The target is the HeH/LEM domain-containing protein of Glaesserella parasuis.

Target sequence: MQLIYTTQTTGFEPHKHYRNPLYFEKAESKVTDVVIYGDFPKIAQAYQSLGVKVQWVDEQSDKKPLDKMTVPELTTALKALNVEIPQGAKKDELIALLKQAEGGDNDPERTNG

Starting minibinder sequence: GSLVKIIINVDSLDAEEEIFELAEKYGVEVYSEQIGPYTFRVNIYIYKRYLKKKVKRELEKLAKKYGFKFIILD

Here is the predicted structure of the unmutated complex.
Amino acid sequence: MQLIYTTQTTGFEPHKHYRNPLYFEKAESKVTDVVIYGDFPKIAQAYQSLGVKVQWVDEQSDKKPLDKMTVPELTTALKALNVEIPQGAKKDELIALLKQAEGGDNDPERTNG
Amino acid sequence: GSLVKIIINVDSLDAEEEIFELAEKYGVEVYSEQIGPYTFRVNIYIYKRYLKKKVKRELEKLAKKYGFKFIILD
């Protein structure tokens, strides 16, 4: 049996056994391998000590790209950062503002439709 | 509606696995999530309503075996 340790609350796939790493106390029996989303070395060590295969996945797979966010989602994120939104701002403009507000990263990747 | 959802809270890994085997036998969708340190919620989705009675009957057998309860939402 494979177990998937994740803090996600949506997007569960059929025929999968999900576990919440925040409830972890001890390794389960009858497990052949585990997939761990996020930094949970205590879980990994517990299963490795039992000879269970452990696959660690950084949370990069669950990160939503800015170009797949909706205008309301982008607006909410900007408001949370206290960024003023220009009247009539287009999606591309909201994405650019959010990128600047989140750290001033020098990110050359911009797509113009 | 036409969708039947069944929610089963179990405290046993053996019960969880037998519910998964039941779901595979009838070709219904299933997944489990952990809702407490020792408690797992198994979610079954039945899109073919004629399977509801068969799945319910088999779940009643497992419920007696393991002492769990389940709720049907349809």

However reasonable they seem, all structures and binding effects described here are computed, not measured.

The first round tries L13I+E33F. In the binder, L13 of the first helix rests against target E28, while E33 of the second strand only grazes target F12 and Y18. The mutant is predicted to bind more tightly and becomes the incumbent, the design on which further mutations are made. I13 keeps the contact with E28, and F33 settles against F12, although binder V30 stops packing against target H15. Replacing a carboxylate with a ring beside an aromatic residue is a plausible source of the gain, but neither mutation is tested alone.

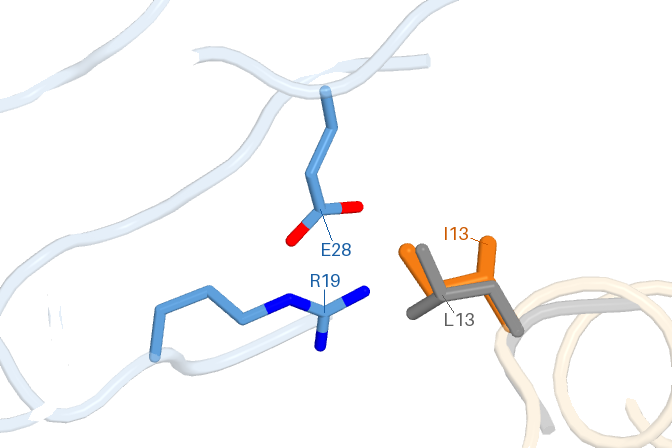
L13I near target R19 and E28, with the old binder laid onto the new pose, the old side chain in gray, the new one in orange and target residues in blue. These views use one predicted model apiece and draw its polar contacts as dashes; the text counts only contacts that most of the models share.

Round two brings S32V+Y45F. S32, on the second strand, shares backbone hydrogen bonds with target K16 and Y18; Y45, on the third, has no lasting partner. The pair is predicted to weaken binding and is dropped. V32 loses those bonds and merely brushes the target, while F45 remains unengaged. A larger side chain at position 32 may keep the two backbones from drawing close.

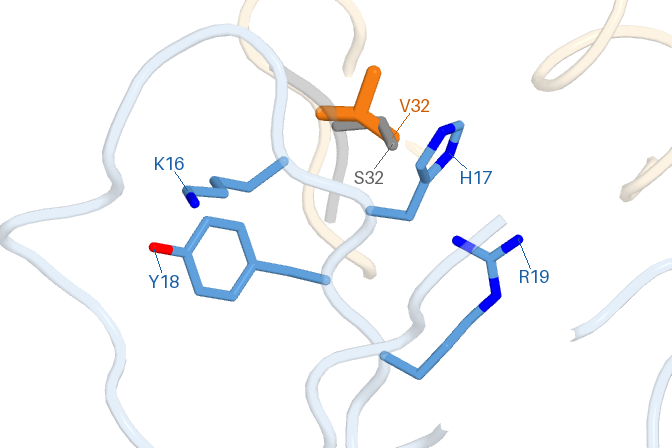
S32V beside target K16, H17, Y18 and R19.

In round three, F20H+F40I replaces two aromatic residues: F20 of the first helix, which lies across target H15, K16 and H17, and F40 of the third strand, which leans on target R19. Predicted binding is essentially unchanged, so the incumbent stays. H20 touches both histidines and hydrogen-bonds to H17, and I40 still meets R19. The helix also gains contacts with target M1 and K30. Neither position appears to require phenylalanine.

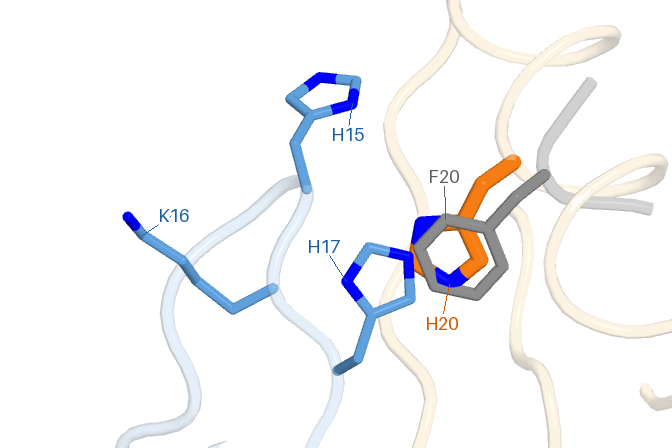
F20H with target H15, K16 and H17.

Round four tests Y31R+Q34F on the second strand. Y31 sits against target F12, while Q34 lies along target R19 and Y23 and hydrogen-bonds to the backbone of N20. This design is predicted to bind far more weakly and is discarded. Its placement on the target is too uncertain for new contacts to be assigned. Phenylalanine cannot reproduce glutamine's side-chain hydrogen bond, which may contribute to the loss.

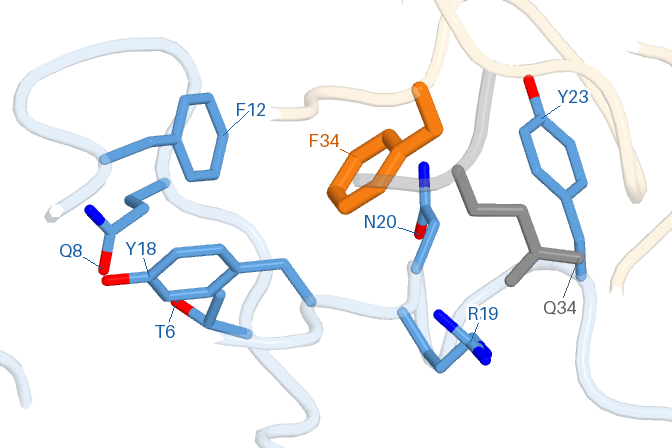
Q34F among target residues including Y18, R19, N20 and Y23.

V30L+Y45R follows in round five. Binder V30, on the second strand, pairs its backbone with that of target H15, and Y45 makes no persistent contact. The combination is computed to be strongly unfavorable, leaving the incumbent in place. Yet L30 preserves the backbone bond and R45 finds no stable partner, so the contacts do not explain the result.

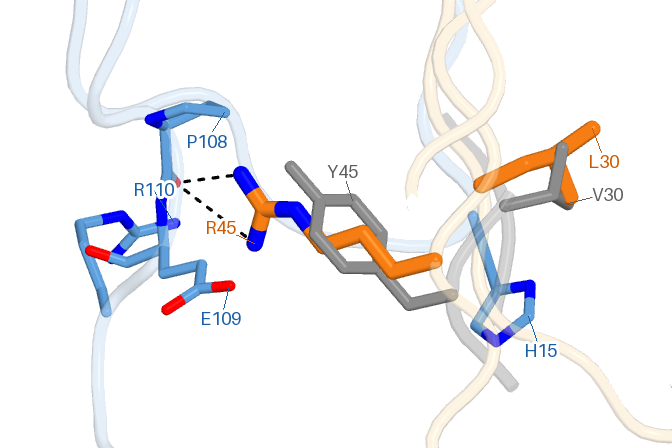
V30L and Y45R, shown with target H15, P108, E109 and R110.

Round six, Y31T+Q34R, revisits the binder tyrosine that touches target F12 and the glutamine that engages target R19, N20 and Y23. These mutations are predicted to weaken binding greatly and are not kept. Again no reliable arrangement of the complex emerges. Rounds four and six both remove Q34, suggesting that its slender, neutral amide matters, but both also alter position 31, so the cause is not isolated.

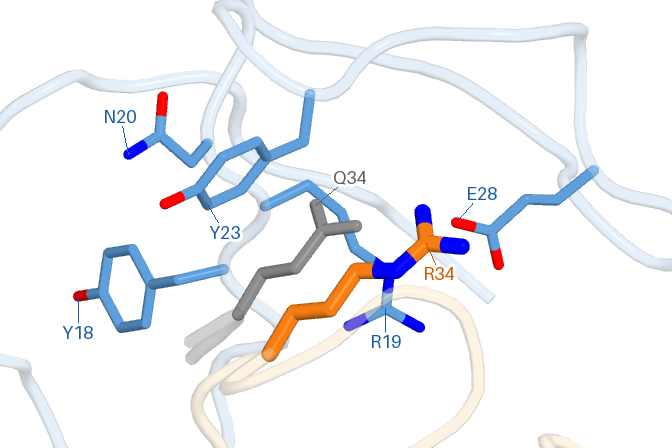
Q34R with target Y18, R19, N20, Y23 and E28.

Round seven makes F20L+N43I. Binder F20 spans target H15 through H17, whereas N43, on the third strand, has no regular contact. The change is computed to be about neutral, and the incumbent stands. L20 reaches only H17, and I43 stays out of the interface. Elsewhere, binder Y31, S32 and F33 gain contacts with target P14, H17 and Y18, respectively, perhaps offsetting leucine's smaller footprint.

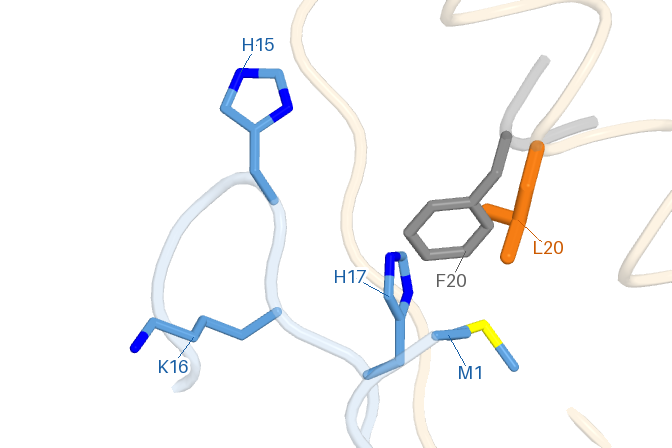
F20L near target M1, H15, K16 and H17.

In round eight, Y31K+F40I replaces the binder rings that rest on target F12 and R19, respectively. The result is predicted to bind more tightly, and both mutations are carried forward. K31 lies against target F12 and P14 and hydrogen-bonds to the F12 backbone, while I40 maintains the R19 contact. Binder I13 moves from target E28 to M1, D14 forms a salt bridge with target K30, and E16 hydrogen-bonds to target H17, though S32 loses its backbone pairing with target K16.

Lysine plausibly suits this site because its methylene chain can cover nonpolar surface while its amine reaches a backbone carbonyl. Since F40I also appeared in the neutral third round, Y31K is the likelier contributor, although neither is tried singly.

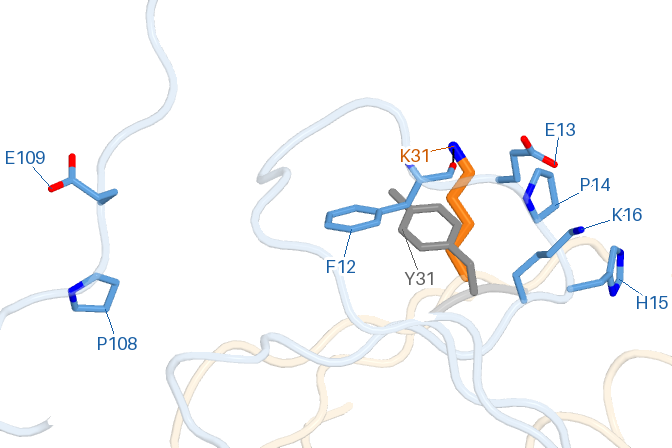
Y31K with target residues including F12, E13 and P14.

Round nine introduces S32F+I40Q. Binder S32 hydrogen-bonds to the backbone at target K16 and Y18, and I40 presses against target R19. A much weaker interaction is predicted, and the pair is rejected. F32 touches Y18 but makes neither hydrogen bond, Q40 scarcely reaches R19, and binder E17 loses a salt bridge with target K30. As in round two, bulk at position 32 seems to obstruct backbone pairing, and the loss of nonpolar packing at 40 may add to the cost.

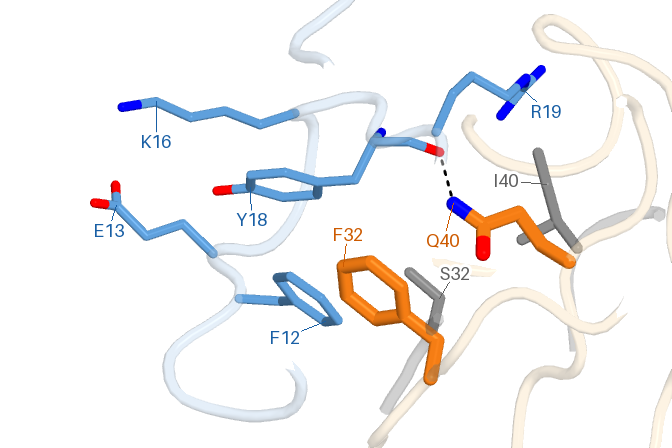
S32F and I40Q near target K16, Y18 and R19, with the old binder laid onto the new pose.

Round ten alters the first helix with I13R+F20Y. In the incumbent, I13 touches target M1 and F20 covers target H15 through H17. The mutations are computed to be highly unfavorable and are set aside. The new contacts look attractive: R13 forms a salt bridge with target E28 and a hydrogen bond to the S29 backbone, and Y20 bonds to the backbone of target K16. However, binder E16, E17 and S32 lose polar interactions with target H17, K30 and K16, respectively. The new bonds may not repay those losses and the cost of stripping water from polar groups.

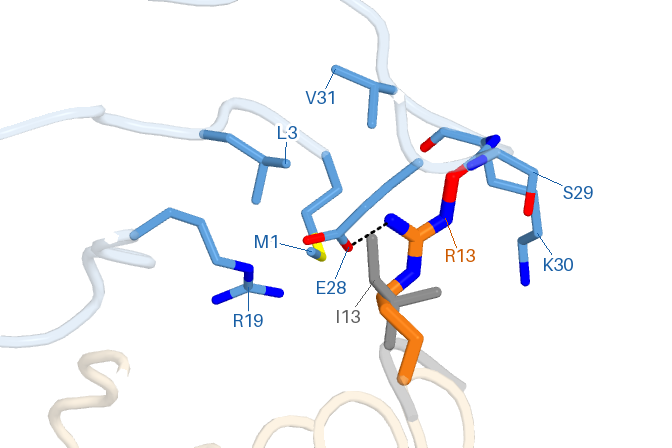
I13R amid target residues including M1, E28, S29 and K30.

For round eleven, the mutations are V30N+I35Y, both on the second strand. V30 now packs against target H15 as well as pairing with its backbone, and I35 only skims target Y23. The variant is predicted to bind much more weakly, so the incumbent remains. N30 retains the backbone bond without the packing, Y35 engages Y23 no better, and binder E16 loses hold of target H17. Asparagine favors strands less than valine does and may support this edge poorly.

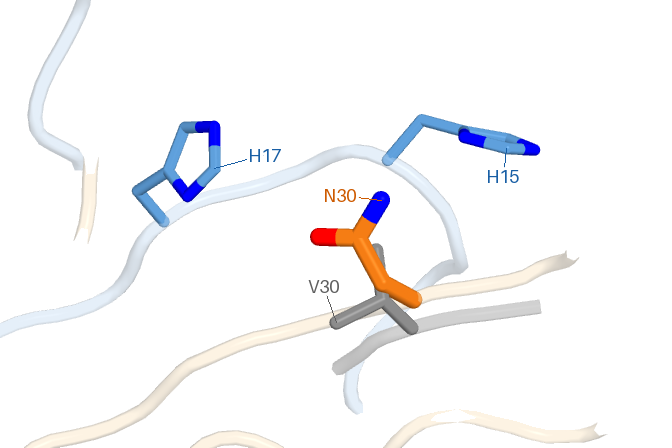
V30N next to target H15 and H17.

Round twelve applies E29G+I35F to the same strand, where E29 rests on target P14 and I35 lightly brushes target Y23. The pair is predicted to weaken binding sharply and is abandoned. The binder shifts position: G29 loses P14, F35 meets target N106, D107 and P108, and K31 forms salt bridges with target E102 and D105. Glycine's flexibility and lack of a side chain may loosen the original register, though I35F could share responsibility.

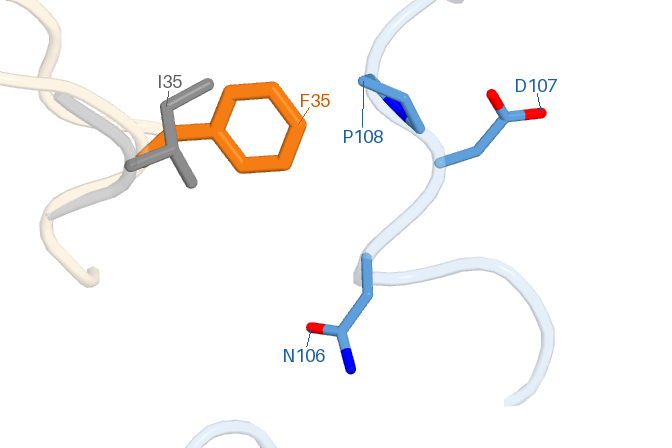
I35F with target N106, D107 and P108, the old binder laid onto the new pose.

In round thirteen, I13L+P37G changes the binder residue touching target M1 and a loop proline lying against target Y23. This is computed to be very unfavorable, and neither mutation is retained. L13 still reaches M1, but G37 hardly contacts Y23. Proline offers a nonpolar ring that fits well against aromatic side chains and also stiffens a loop, so its removal is the more likely cause.

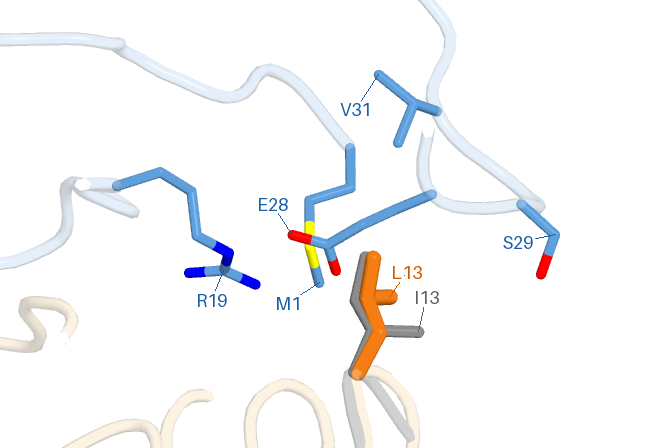
I13L near target M1, R19 and E28, with the old binder laid onto the new pose.

Round fourteen combines V30L+I35Y, again changing the valine against target H15 and the isoleucine at the fringe of target Y23. The design is predicted to bind more weakly and is passed over. L30 keeps both its packing and its backbone bond, and Y35 remains marginal, but binder S32 loses its hydrogen bond to target K16. That hints at a subtle disturbance along the strand. Each replacement of V30 so far accompanies a loss, though always alongside another mutation.

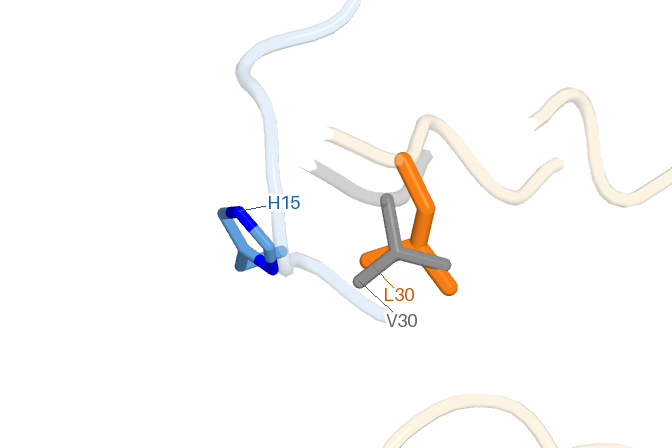
V30L beside target H15.

Round fifteen examines S2P+F20H. S2, in a loop at the binder's amino terminus, has no enduring target contact, while F20 lies over target H15, K16 and H17. Together the mutations are predicted to strengthen binding, and this design becomes the incumbent. P2 stays clear of the target, and H20 touches H15 and H17 but no longer K16. The contacts offer no clear explanation. Because F20H was part of a neutral pair earlier, the gain may reflect a stiffer terminus or a better fit for histidine in the changed background.

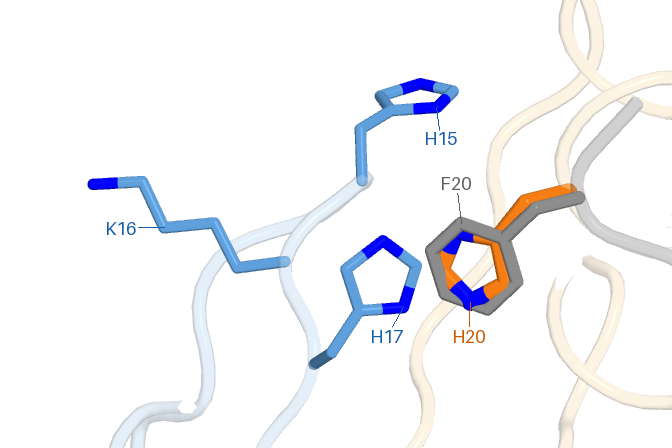
F20H alongside target H15, K16 and H17.

Round sixteen tries P37S+I40A, at the binder residues that rest against target Y23 and R19, respectively. The mutant is predicted to bind far more weakly and is not adopted. S37 trades the Y23 contact for a hydrogen bond to target E25, and A40 is almost out of reach of R19. In keeping with rounds nine and thirteen, nonpolar packing here appears hard to replace.

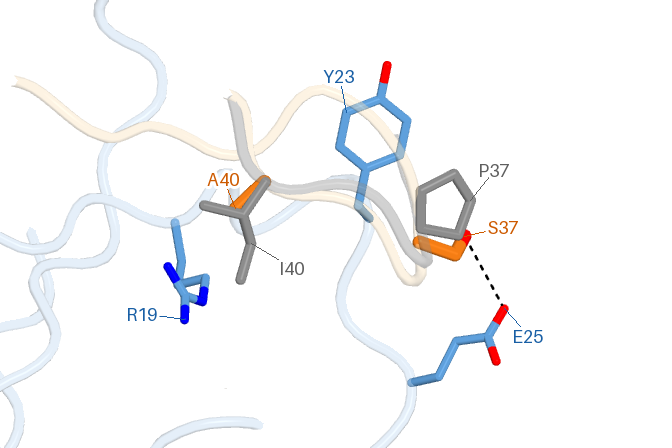
P37S and I40A with target R19, Y23 and E25.

The best design overall is the incumbent from round fifteen, carrying S2P+L13I+F20H+Y31K+E33F+F40I. It is predicted to bind far more tightly than the starting design, and its interface is modelled with confidence.

Final sequence: GPLVKIIINVDSIDAEEEIHELAEKYGVEVKSFQIGPYTIRVNIYIYKRYLKKKVKRELEKLAKKYGFKFIILD

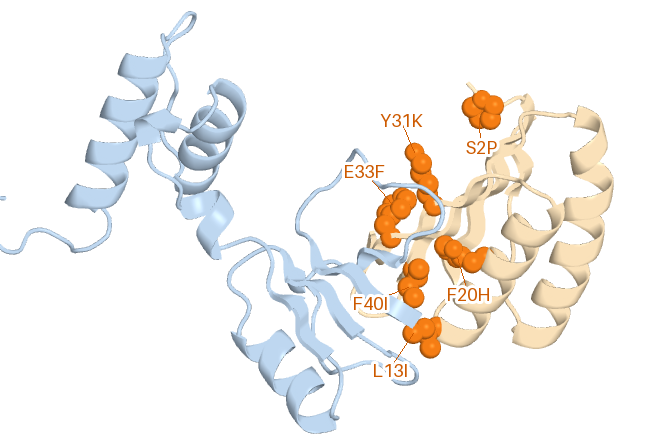
The whole final complex, with the target in pale blue, the binder in pale orange and side chains that differ from the start as orange spheres.

Against this target, the predictions favor a binder strand that hydrogen-bonds through its backbone at positions 30, 32 and 34 to target H15 and Y18. Along that strand they prefer valine at 30, a small serine at 32, and glutamine at 34 to reach the backbone of target N20. A lysine at 31 and an aromatic ring at 33 cover target F12, while binder E29 and K31 meet target P14.

Around the strand, the favored design places proline at 37 against target Y23 and a substantial hydrophobic residue at 40 against target R19. Its helix offers isoleucine at 13 to target M1, and acidic residues at 14 and 16, never varied here, to target K30 and R19. Position 20, facing target H15 and H17, accommodates histidine, phenylalanine or leucine.

Since the mutations come in pairs, these individual preferences remain inferences. Taken together, the predictions argue against enlarging position 32, replacing V30 or Q34, putting glycine at 29 or an aromatic residue at 35, and giving up the packing at 37 and 40. They also discourage adding polar contacts at the expense of those already in place.